# Fitting a nanobody to toluene 4-monooxygenase protein C

A tryptophan sits among acidic residues in a surface loop of toluene 4-monooxygenase protein C, a bacterial protein and the target here. The binder is a 124-residue nanobody, and each step tries one or more mutations on the running best. Every structure and outcome below is a computer prediction, with no experiment to confirm it.

Target sequence: MHEVTMNFQKVSTLDELWEGDMAEVEVDGHVIVLVRPEGGAPRAFQGICPHQDIPLAEGKFDGRVLMCRAHQWTFDANTGKGINPGGCRLAEYAVKVDGDDILIAVEGVEPLFANC

Starting nanobody: EVQLVESGGGVVQPGGSLRLSCAASGFTFSNYPMEWVRQAPGKGPEWVSSIGGFLGETLYADSVKGRFTISRDNSKNTLYLQMNSLRPEDTALYYCARGRRGFDGPGDFNFRYSSQGTLVTVSS

This is the structural model for those sequences.
Amino acid sequence: MHEVTMNFQKVSTLDELWEGDMAEVEVDGHVIVLVRPEGGAPRAFQGICPHQDIPLAEGKFDGRVLMCRAHQWTFDANTGKGINPGGCRLAEYAVKVDGDDILIAVEGVEPLFANC
Amino acid sequence: EVQLVESGGGVVQPGGSLRLSCAASGFTFSNYPMEWVRQAPGKGPEWVSSIGGFLGETLYADSVKGRFTISRDNSKNTLYLQMNSLRPEDTALYYCARGRRGFDGPGDFNFRYSSQGTLVTVSS
């Protein structure tokens, strides 16, 4: 018997969230940046930059690279790994696409800070 | 079908005030940053102000800081721009937009703007 149940909650749809878009959502107290990379499936990362308490959804996203507004730290949206600086990464939440629905589960994931 | 409809424009004297509204439908309004953009006659678009989705952080162009206030009411799917101490150079067609125009120049591919806008004219 598993004690951890992944509680997927609907946050958006593929019709609403276009390729190259990002959204800011909240699930069970977690601030999340939801992105849809060009040619890829939706991905969900910690919504707060690991450098400073700056919402990543207030930055830029070009369909591949997510850039924080403050010091222009960049992250690869297909992996969550830092590009510049290269030592950091974003915590990633589980995403499920069911038909057109985009769902997120937050269990077992905590945001990362200042790890680069 | 993302739809954005602006209202509240009009003619006002310098020093006056106006409040613009933007009614949103067809998407989960609270999930998205929203912006006001304006276009004066014969000029290109100018970013005015932004407000974040869940966290609601606000940003302003230097030309409007201290005079304009962006706000949103997520329960009514409505974005607002309170414009005080209006000047003739604020005369423009005002649009609301979904997304964040963080890059310089035209053609930010995440930019969604309405087809109409609402006209603000500041003149004696």
């Amino acid at each position: 018997m598993h004690e951890v149940t992944m509680n997927f909650q609907k946050v958006s749809t593929l019709d609403e969230l276009w390729e190259g878009d990002m959204a800011e959502v909240e699930v069970d107290g977690h601030v999340i940046v939801l992105v849809r990379p060009e040619g890829g499936a939706p991905r969900a990362f910690q919504g707060i930059c690991p450098h400073q308490d700056i919402p990543l959804a207030e930055g830029k996203f070009d369909g591949r690279v997510l850039m924080c507004r403050a010091h222009q730290w960049t992250f690869d949206a297909n992996t969550g790994k830092g590009i510049n600086p290269g030592g950091c990464r974003l915590a990633e939440y589980a995403v499920k696409v069911d038909g057109d629905d985009i769902l997120i589960a937050v269990e077992g994931v905590e945001p990362l800070f200042a790890n680069c | 079908e993302v739809q954005l409809v602006e209202s509240g424009g009009g003619v006002v004297q310098p020093g006056g005030s106006l409040r613009l509204s933007c009614a949103a439908s067809g998407f989960t309004f609270s999930n998205y940053p929203m912006e006001w953009v304006r276009q004066a006659p014969g000029k290109g678009p100018e970013w005015v102000s932004s407000i974040g989705g869940f966290l609601g952080e606000t940003l302003y162009a230097d030309s409007v800081k201290g005079r304009f206030t962006i706000s949103r009411d997520n329960s009514k799917n409505t974005l607002y721009l309170q414009m005080n101490s209006l000047r003739p150079e604020d005369t423009a067609l005002y649009y609301c937009a979904r997304g964040r125009r963080g890059f310089d120049g035209p053609g930010d591919f995440n930019f969604r703007y309405s087809s109409q806008g609402t006209l603000v004219t500041v003149s004696s």

Residues are numbered sequentially along each chain, without an antibody numbering scheme. Mutations are always in the binder, whose three binding loops are CDR1, CDR2 and CDR3.

1. Tighter or looser binding after F109->Y? F109 lies in CDR3, and its contacts are unknown because the starting design cannot be placed reliably on the target. Tighter, by prediction, and this becomes the running best. Y109 makes no lasting contact with the target, so the interface does not explain the gain. Perhaps the added hydroxyl influences how the loop folds.

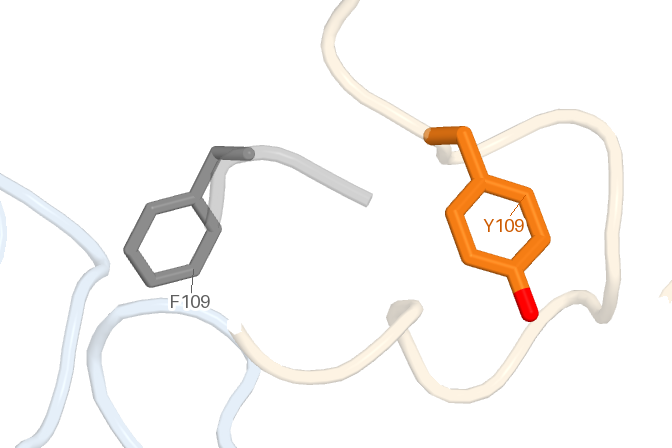
F109->Y, with the old binder laid onto the new pose, shows the old side chain in gray and the new in orange, while target residues, blue in the close-ups, are too distant to appear. Dashes in these pictures mark polar contacts in a single prediction; a bond that most other predictions lack is treated as absent in the text.

2. True or false: R98->Y + R100->K would boost the binder's affinity for the target. R98, at the base of CDR3, hydrogen-bonds to the backbone of target E16 and forms a salt bridge with D21, while binder R100 grazes target E58, K60 and F61. False; predicted affinity drops sharply, and the running best stands. The variant has no dependable placement. Losing the positive charge beside D21 is a plausible cause, though this step cannot separate the two mutations.

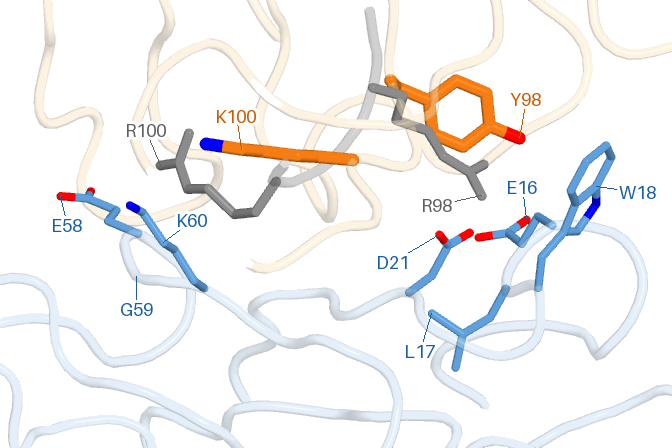
R98->Y + R100->K with target E16, L17, W18, D21, E58, G59 and K60.

3. Does R98->Y alone, replacing the arginine that holds target E16 and D21, give better affinity than the running best has? No, poorer predicted affinity, though the fall is smaller than in step 2. Again the binder finds no convincing position, and R98 stays. Tyrosine can donate a hydrogen bond but cannot form a salt bridge, which suggests that this acidic spot needs arginine's charge and reach.

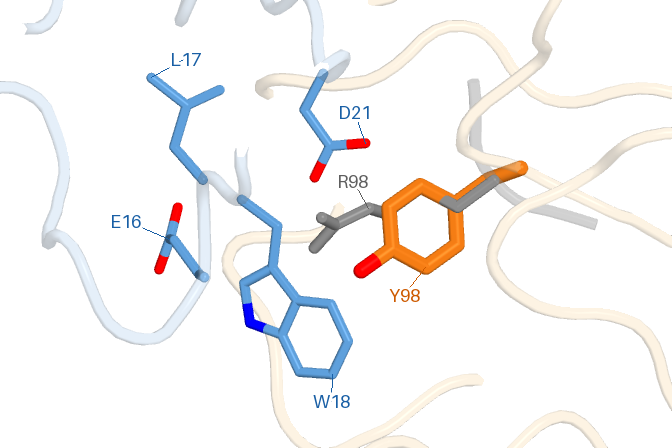
R98->Y with target E16, L17, W18 and D21.

4. Would N31->G + R98->D + Y113->K help or hurt the interaction? N31 in CDR1 hydrogen-bonds to the backbone of target V11, pairs backbone to backbone with E24 and rests against V25. Binder R98 holds target E16 and D21, and Y113, at the end of CDR3, leans on the target's tryptophan, W18. Hurt, and badly, in the prediction, so none is kept. No clear complex emerges. Aspartate probably repels D21, glycine may loosen CDR1, and lysine takes a ring away from W18, but their shares of the loss are unknown.

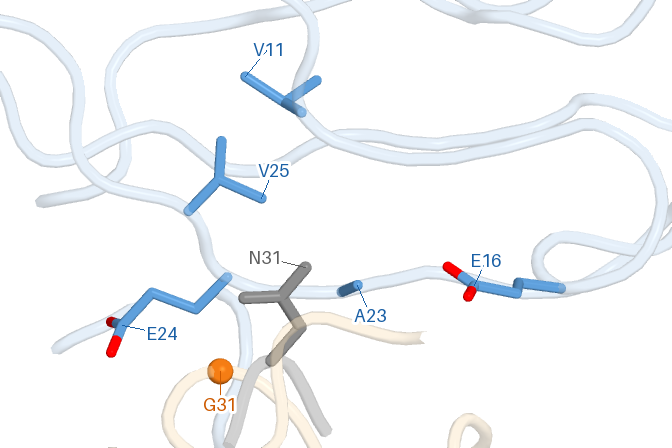
N31->G with target V11, E16, A23, E24 and V25.

5. What does G53->S + E57->T do to the interaction? Both sit in CDR2, where G53 just brushes target E24, and E57 forms a salt bridge with target R69 while lying near the like-charged E58. It tightens the modelled interaction, and both mutations carry forward. S53 now hydrogen-bonds to target E24, and T57 hydrogen-bonds to target E58 while resting on R69. Small hydroxyl side chains make good partners for carboxylates, and relief from repulsion may outweigh the lost salt bridge. The credit belongs to the pair.

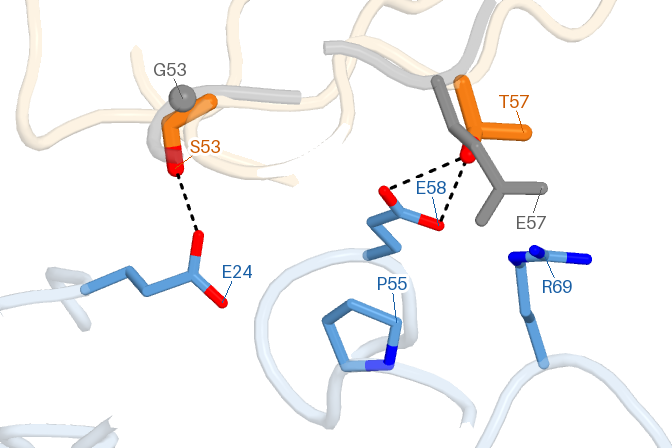
G53->S + E57->T with target E24, P55, E58 and R69.

6. If the budget covers only variants that improve binding, does T28->I qualify? T28 in CDR1 hydrogen-bonds to target E16 through both its backbone and its side chain. It doesn't; predicted binding is flat, and T28 stays. Isoleucine keeps the backbone bond and trades the hydroxyl's bond for packing against E16, apparently a fair exchange. Elsewhere, binder R100 now presses against target K60, adding contact but bringing two positive charges together.

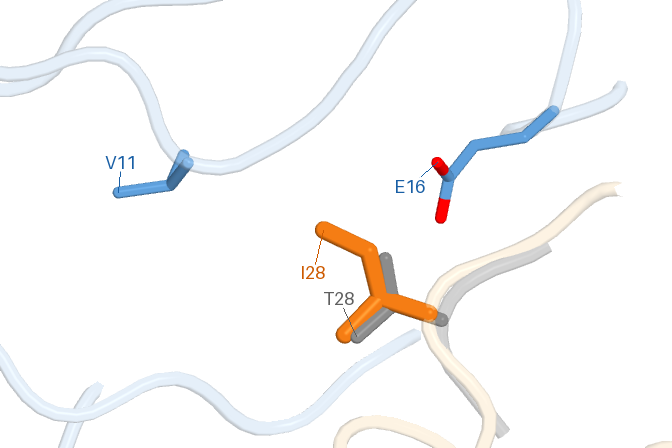
T28->I with target V11 and E16.

7. Tighter or looser binding after R101->N? This CDR3 arginine only skims target F61 and D62. Neither, really, as computed, so the running best is unchanged. N101 still skims F61. The arginine has no salt bridge to D62 to lose, which may be why its charge seems dispensable.

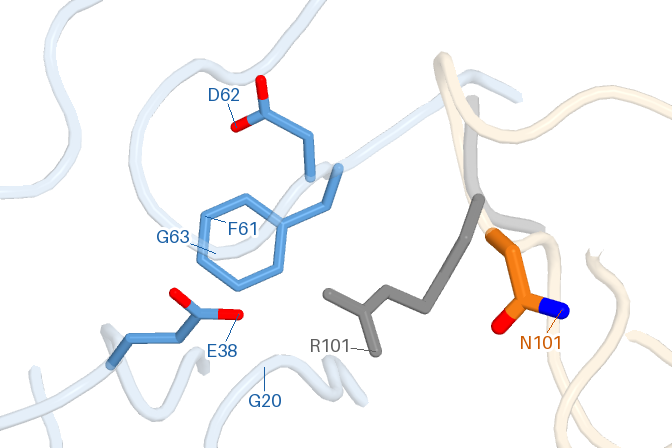
R101->N with target G20, E38, F61, D62 and G63.

8. True or false: T57->I + R101->N + N110->W would raise affinity. T57 hydrogen-bonds to target E58 and lies against R69, binder R101 lightly meets target F61 and D62, and N110 in CDR3 has no regular partner on the target. False; expected affinity falls a long way, and the variant, which cannot be positioned reliably, is dropped. Since R101->N is neutral alone, suspicion falls on the other two. Isoleucine cannot make the hydroxyl's bond to E58, and a bulky tryptophan could disturb CDR3.

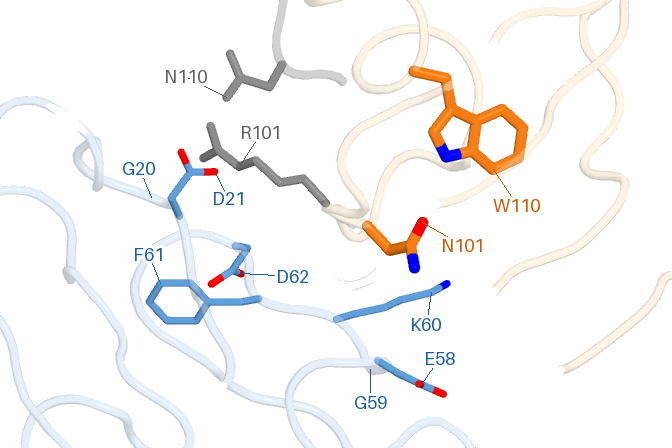
R101->N + N110->W with target G20, D21 and E58 through D62.

9. Does G52->H + R112->V + Y113->V give better affinity than the running best has? G52 in CDR2 grazes target E58. Binder R112 and Y113 both lie against target W18, and R112 also hydrogen-bonds to the backbone of target E19. No, far poorer predicted affinity, with no trustworthy arrangement of the two proteins, so the running best holds. Valines are probably too short to cover W18, and histidine may not fit in a glycine's space. Either problem could be enough.

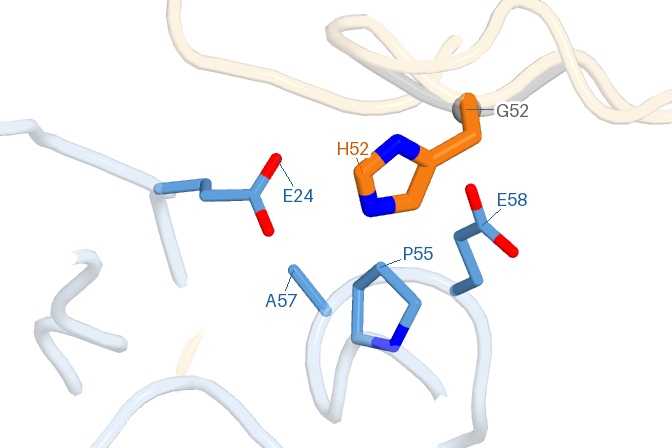
G52->H, with the variant laid onto the earlier design's pose, beside target E24, P55, A57 and E58.

10. Would G107->N + R112->K help or hurt? G107 in CDR3 has no consistent target contact, while R112 touches target W18 and bonds to the backbone of E19. Neither, really; the computed interaction is about the same, and neither mutation is kept. N107 also lacks a steady partner, and K112 still lies on W18 but loses the hydrogen bond. A long, positive side chain against the tryptophan may matter more than that bond.

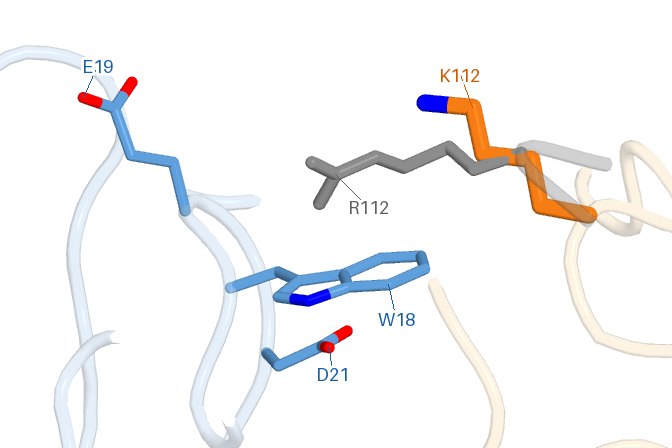
R112->K with target W18, E19 and D21.

11. What does S30->R do to the interaction? S30 sits in CDR1 and makes no sustained contact with the target. It tightens the predicted interaction, and R30 joins the running best. The arginine makes no sustained contact either, so direct contacts offer no explanation. Longer-range attraction to this acidic target is one possibility.

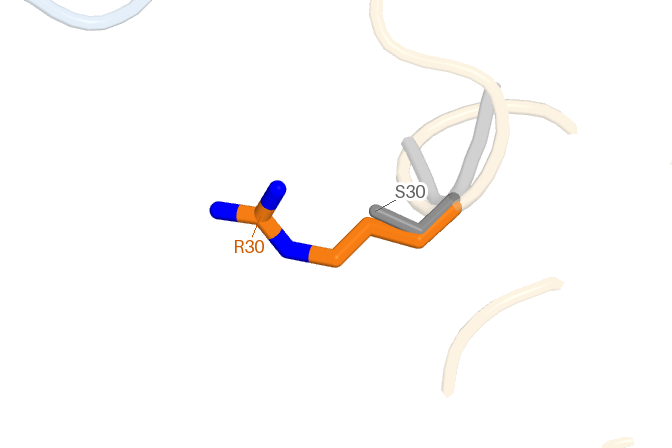
S30->R, with no target residue near enough to be drawn.

12. On a budget reserved for better binding, does G52->E + S53->Y + L55->I qualify? In CDR2, G52 brushes target E58, S53 hydrogen-bonds to target E24, and L55 rests on target P55. It doesn't; predicted binding drops steeply, and all three are discarded. Without a credible complex, the reasons are guesses. Glutamate brings negative charge toward E58, tyrosine may be too large for serine's place, and isoleucine branches closer to the backbone than leucine does.

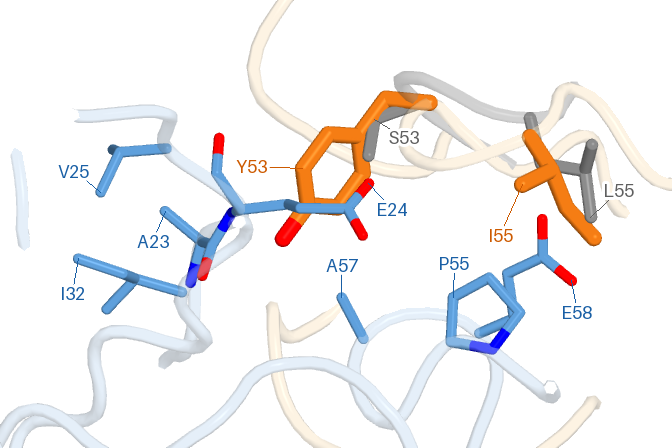
S53->Y + L55->I, with the variant laid onto the earlier design's pose, beside target A23, E24, V25, I32, P55, A57 and E58.

13. Tighter or looser binding after N110->L, at a CDR3 position with no stable target contact? Neither, really, by prediction, and the running best stays. L110 finds no stable partner either, but contacts shift elsewhere. Binder F54 moves from target V25 to V31, and binder G102 gains a backbone hydrogen bond with target F61. Meanwhile N31 stops packing against target E24, and T57 loses a backbone hydrogen bond to target E58. The changes seem to cancel.

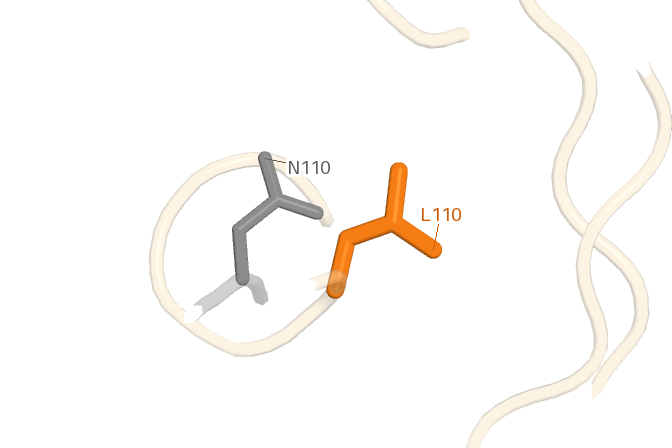
N110->L, with no target residue close enough to appear.

14. True or false: F54->I + N110->L would boost affinity. F54 in CDR2 hydrogen-bonds through its backbone to target E24 and spreads across E24, V25 and E26, while N110 has no regular target contact. True, predicted affinity goes up, and both mutations carry forward. I54 keeps the backbone bond and sits against target E24 and V31, while L110 remains unpartnered. Packing is lost between binder N31 and target E24, and between binder Y32 and target M22. Because N110->L alone is neutral, F54->I appears to make the difference, at least alongside L110. A smaller aliphatic side chain may fit beside V31 better than a ring.

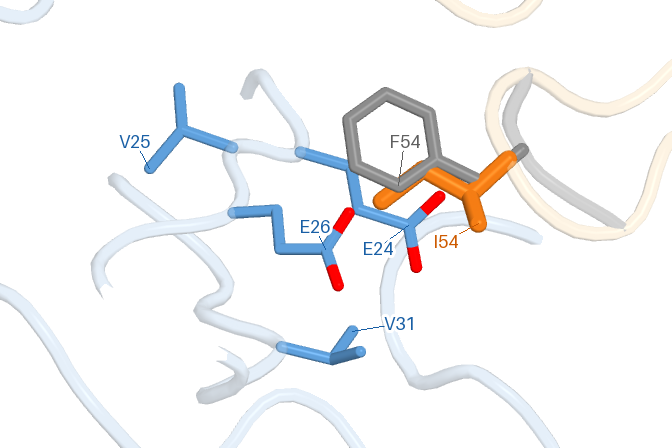
F54->I with target E24, V25, E26 and V31.

15. Does P33->A + I54->L + R100->K give better affinity than the running best has? P33 in CDR1 rests on target A57, I54 contacts target E24 and V31, and R100 only grazes target E58, G59 and K60. Yes, better predicted affinity, and all three are kept. K100 forms a salt bridge with target D21, lies against G20 and hydrogen-bonds to its backbone, and pairs backbone to backbone with F61. A33 scarcely reaches target A57, while L54 keeps the bond to target E24 and the packing on V31. Binder Y32, T57 and R101 gain packing on target M22, E58 and K60, respectively. Lysine's new links are a tempting explanation, but no variant isolates it, and the same mutation is part of the large loss in step 2, where R98 is absent.

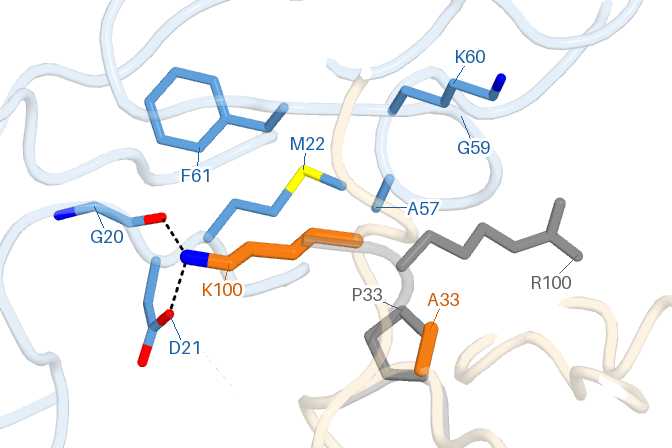
P33->A + R100->K with target G20, D21, M22, A57, G59, K60 and F61.

16. Would Y32->R + L55->A + G102->A help or hurt the interaction? Y32 in CDR1 hydrogen-bonds to target E16 and nestles against E16, L17, M22 and A23. L55 rests on target P55, and G102 in CDR3 skims target K60 and F61. Hurt, heavily, as modelled, and the variant is set aside with no reliable placement. Arginine may fill the tyrosine's largely nonpolar niche poorly, A55 may fall short of target P55, and A102 could restrict the loop. Their effects cannot be separated.

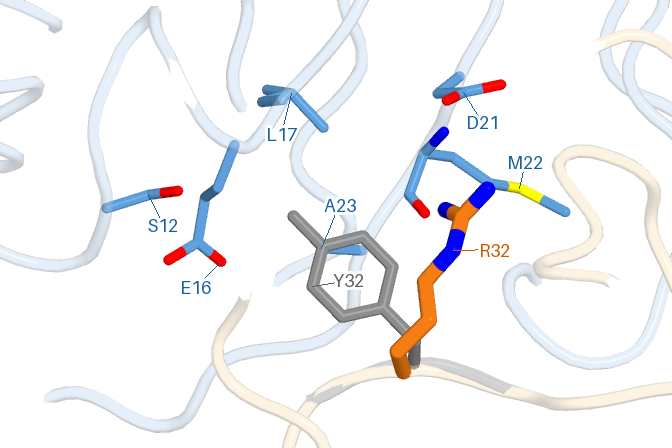
Y32->R, with the variant laid onto the earlier design's pose, beside target S12, E16, L17, D21, M22 and A23.

The best design overall comes from step 15. It differs from the start by S30->R + P33->A + G53->S + F54->L + E57->T + R100->K + F109->Y + N110->L, is predicted to bind far better, and has a confidently modelled interface.

Final nanobody: EVQLVESGGGVVQPGGSLRLSCAASGFTFRNYAMEWVRQAPGKGPEWVSSIGSLLGTTLYADSVKGRFTISRDNSKNTLYLQMNSLRPEDTALYYCARGKRGFDGPGDYLFRYSSQGTLVTVSS

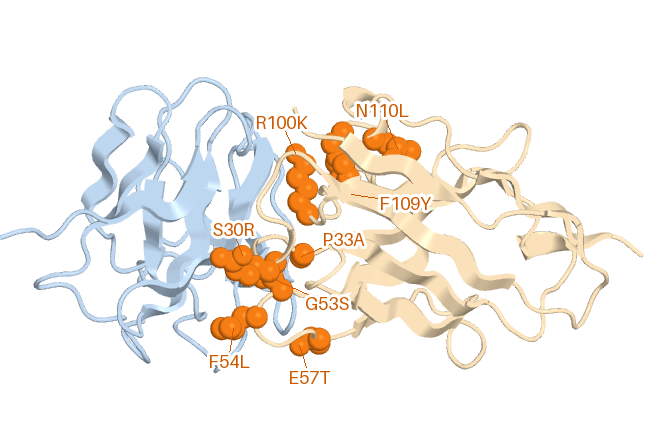
The whole final complex shows the target in pale blue and the binder in pale orange, with side chains that differ from the start as orange spheres.

What does this target want from a binder? Along its acidic loop, the predictions favor positive charge and hydrogen-bond donors. Binder R98 and K100 both pair with target D21, while T28, Y32 and R98 bond to target E16. Target W18 is covered by binder V2, R112 and Y113, and lysine appears to serve about as well as arginine at 112.

Near target E24 and E58, the predictions favor small hydroxyl side chains at binder positions 53 and 57, supported by backbone bonds from N31 and L54 to target E24. Nonpolar contacts complete the interface: binder Y32 on target L17, M22 and A23, an aliphatic residue at 54 on target V31, L55 on target P55, and F103 on a target patch that includes V65 and M67. Binder R30 and Y109 are favored too, for reasons their contacts do not reveal.

The clearest thing to avoid is replacing R98, which fares worse in every variant tried. The predictions also caution against bulk at binder positions 52 and 53, acidic side chains facing the target's carboxylates, trimming the side chains around target W18 or P55, and giving up the ring at binder position 32, although these warnings all come from mutations tried in combination.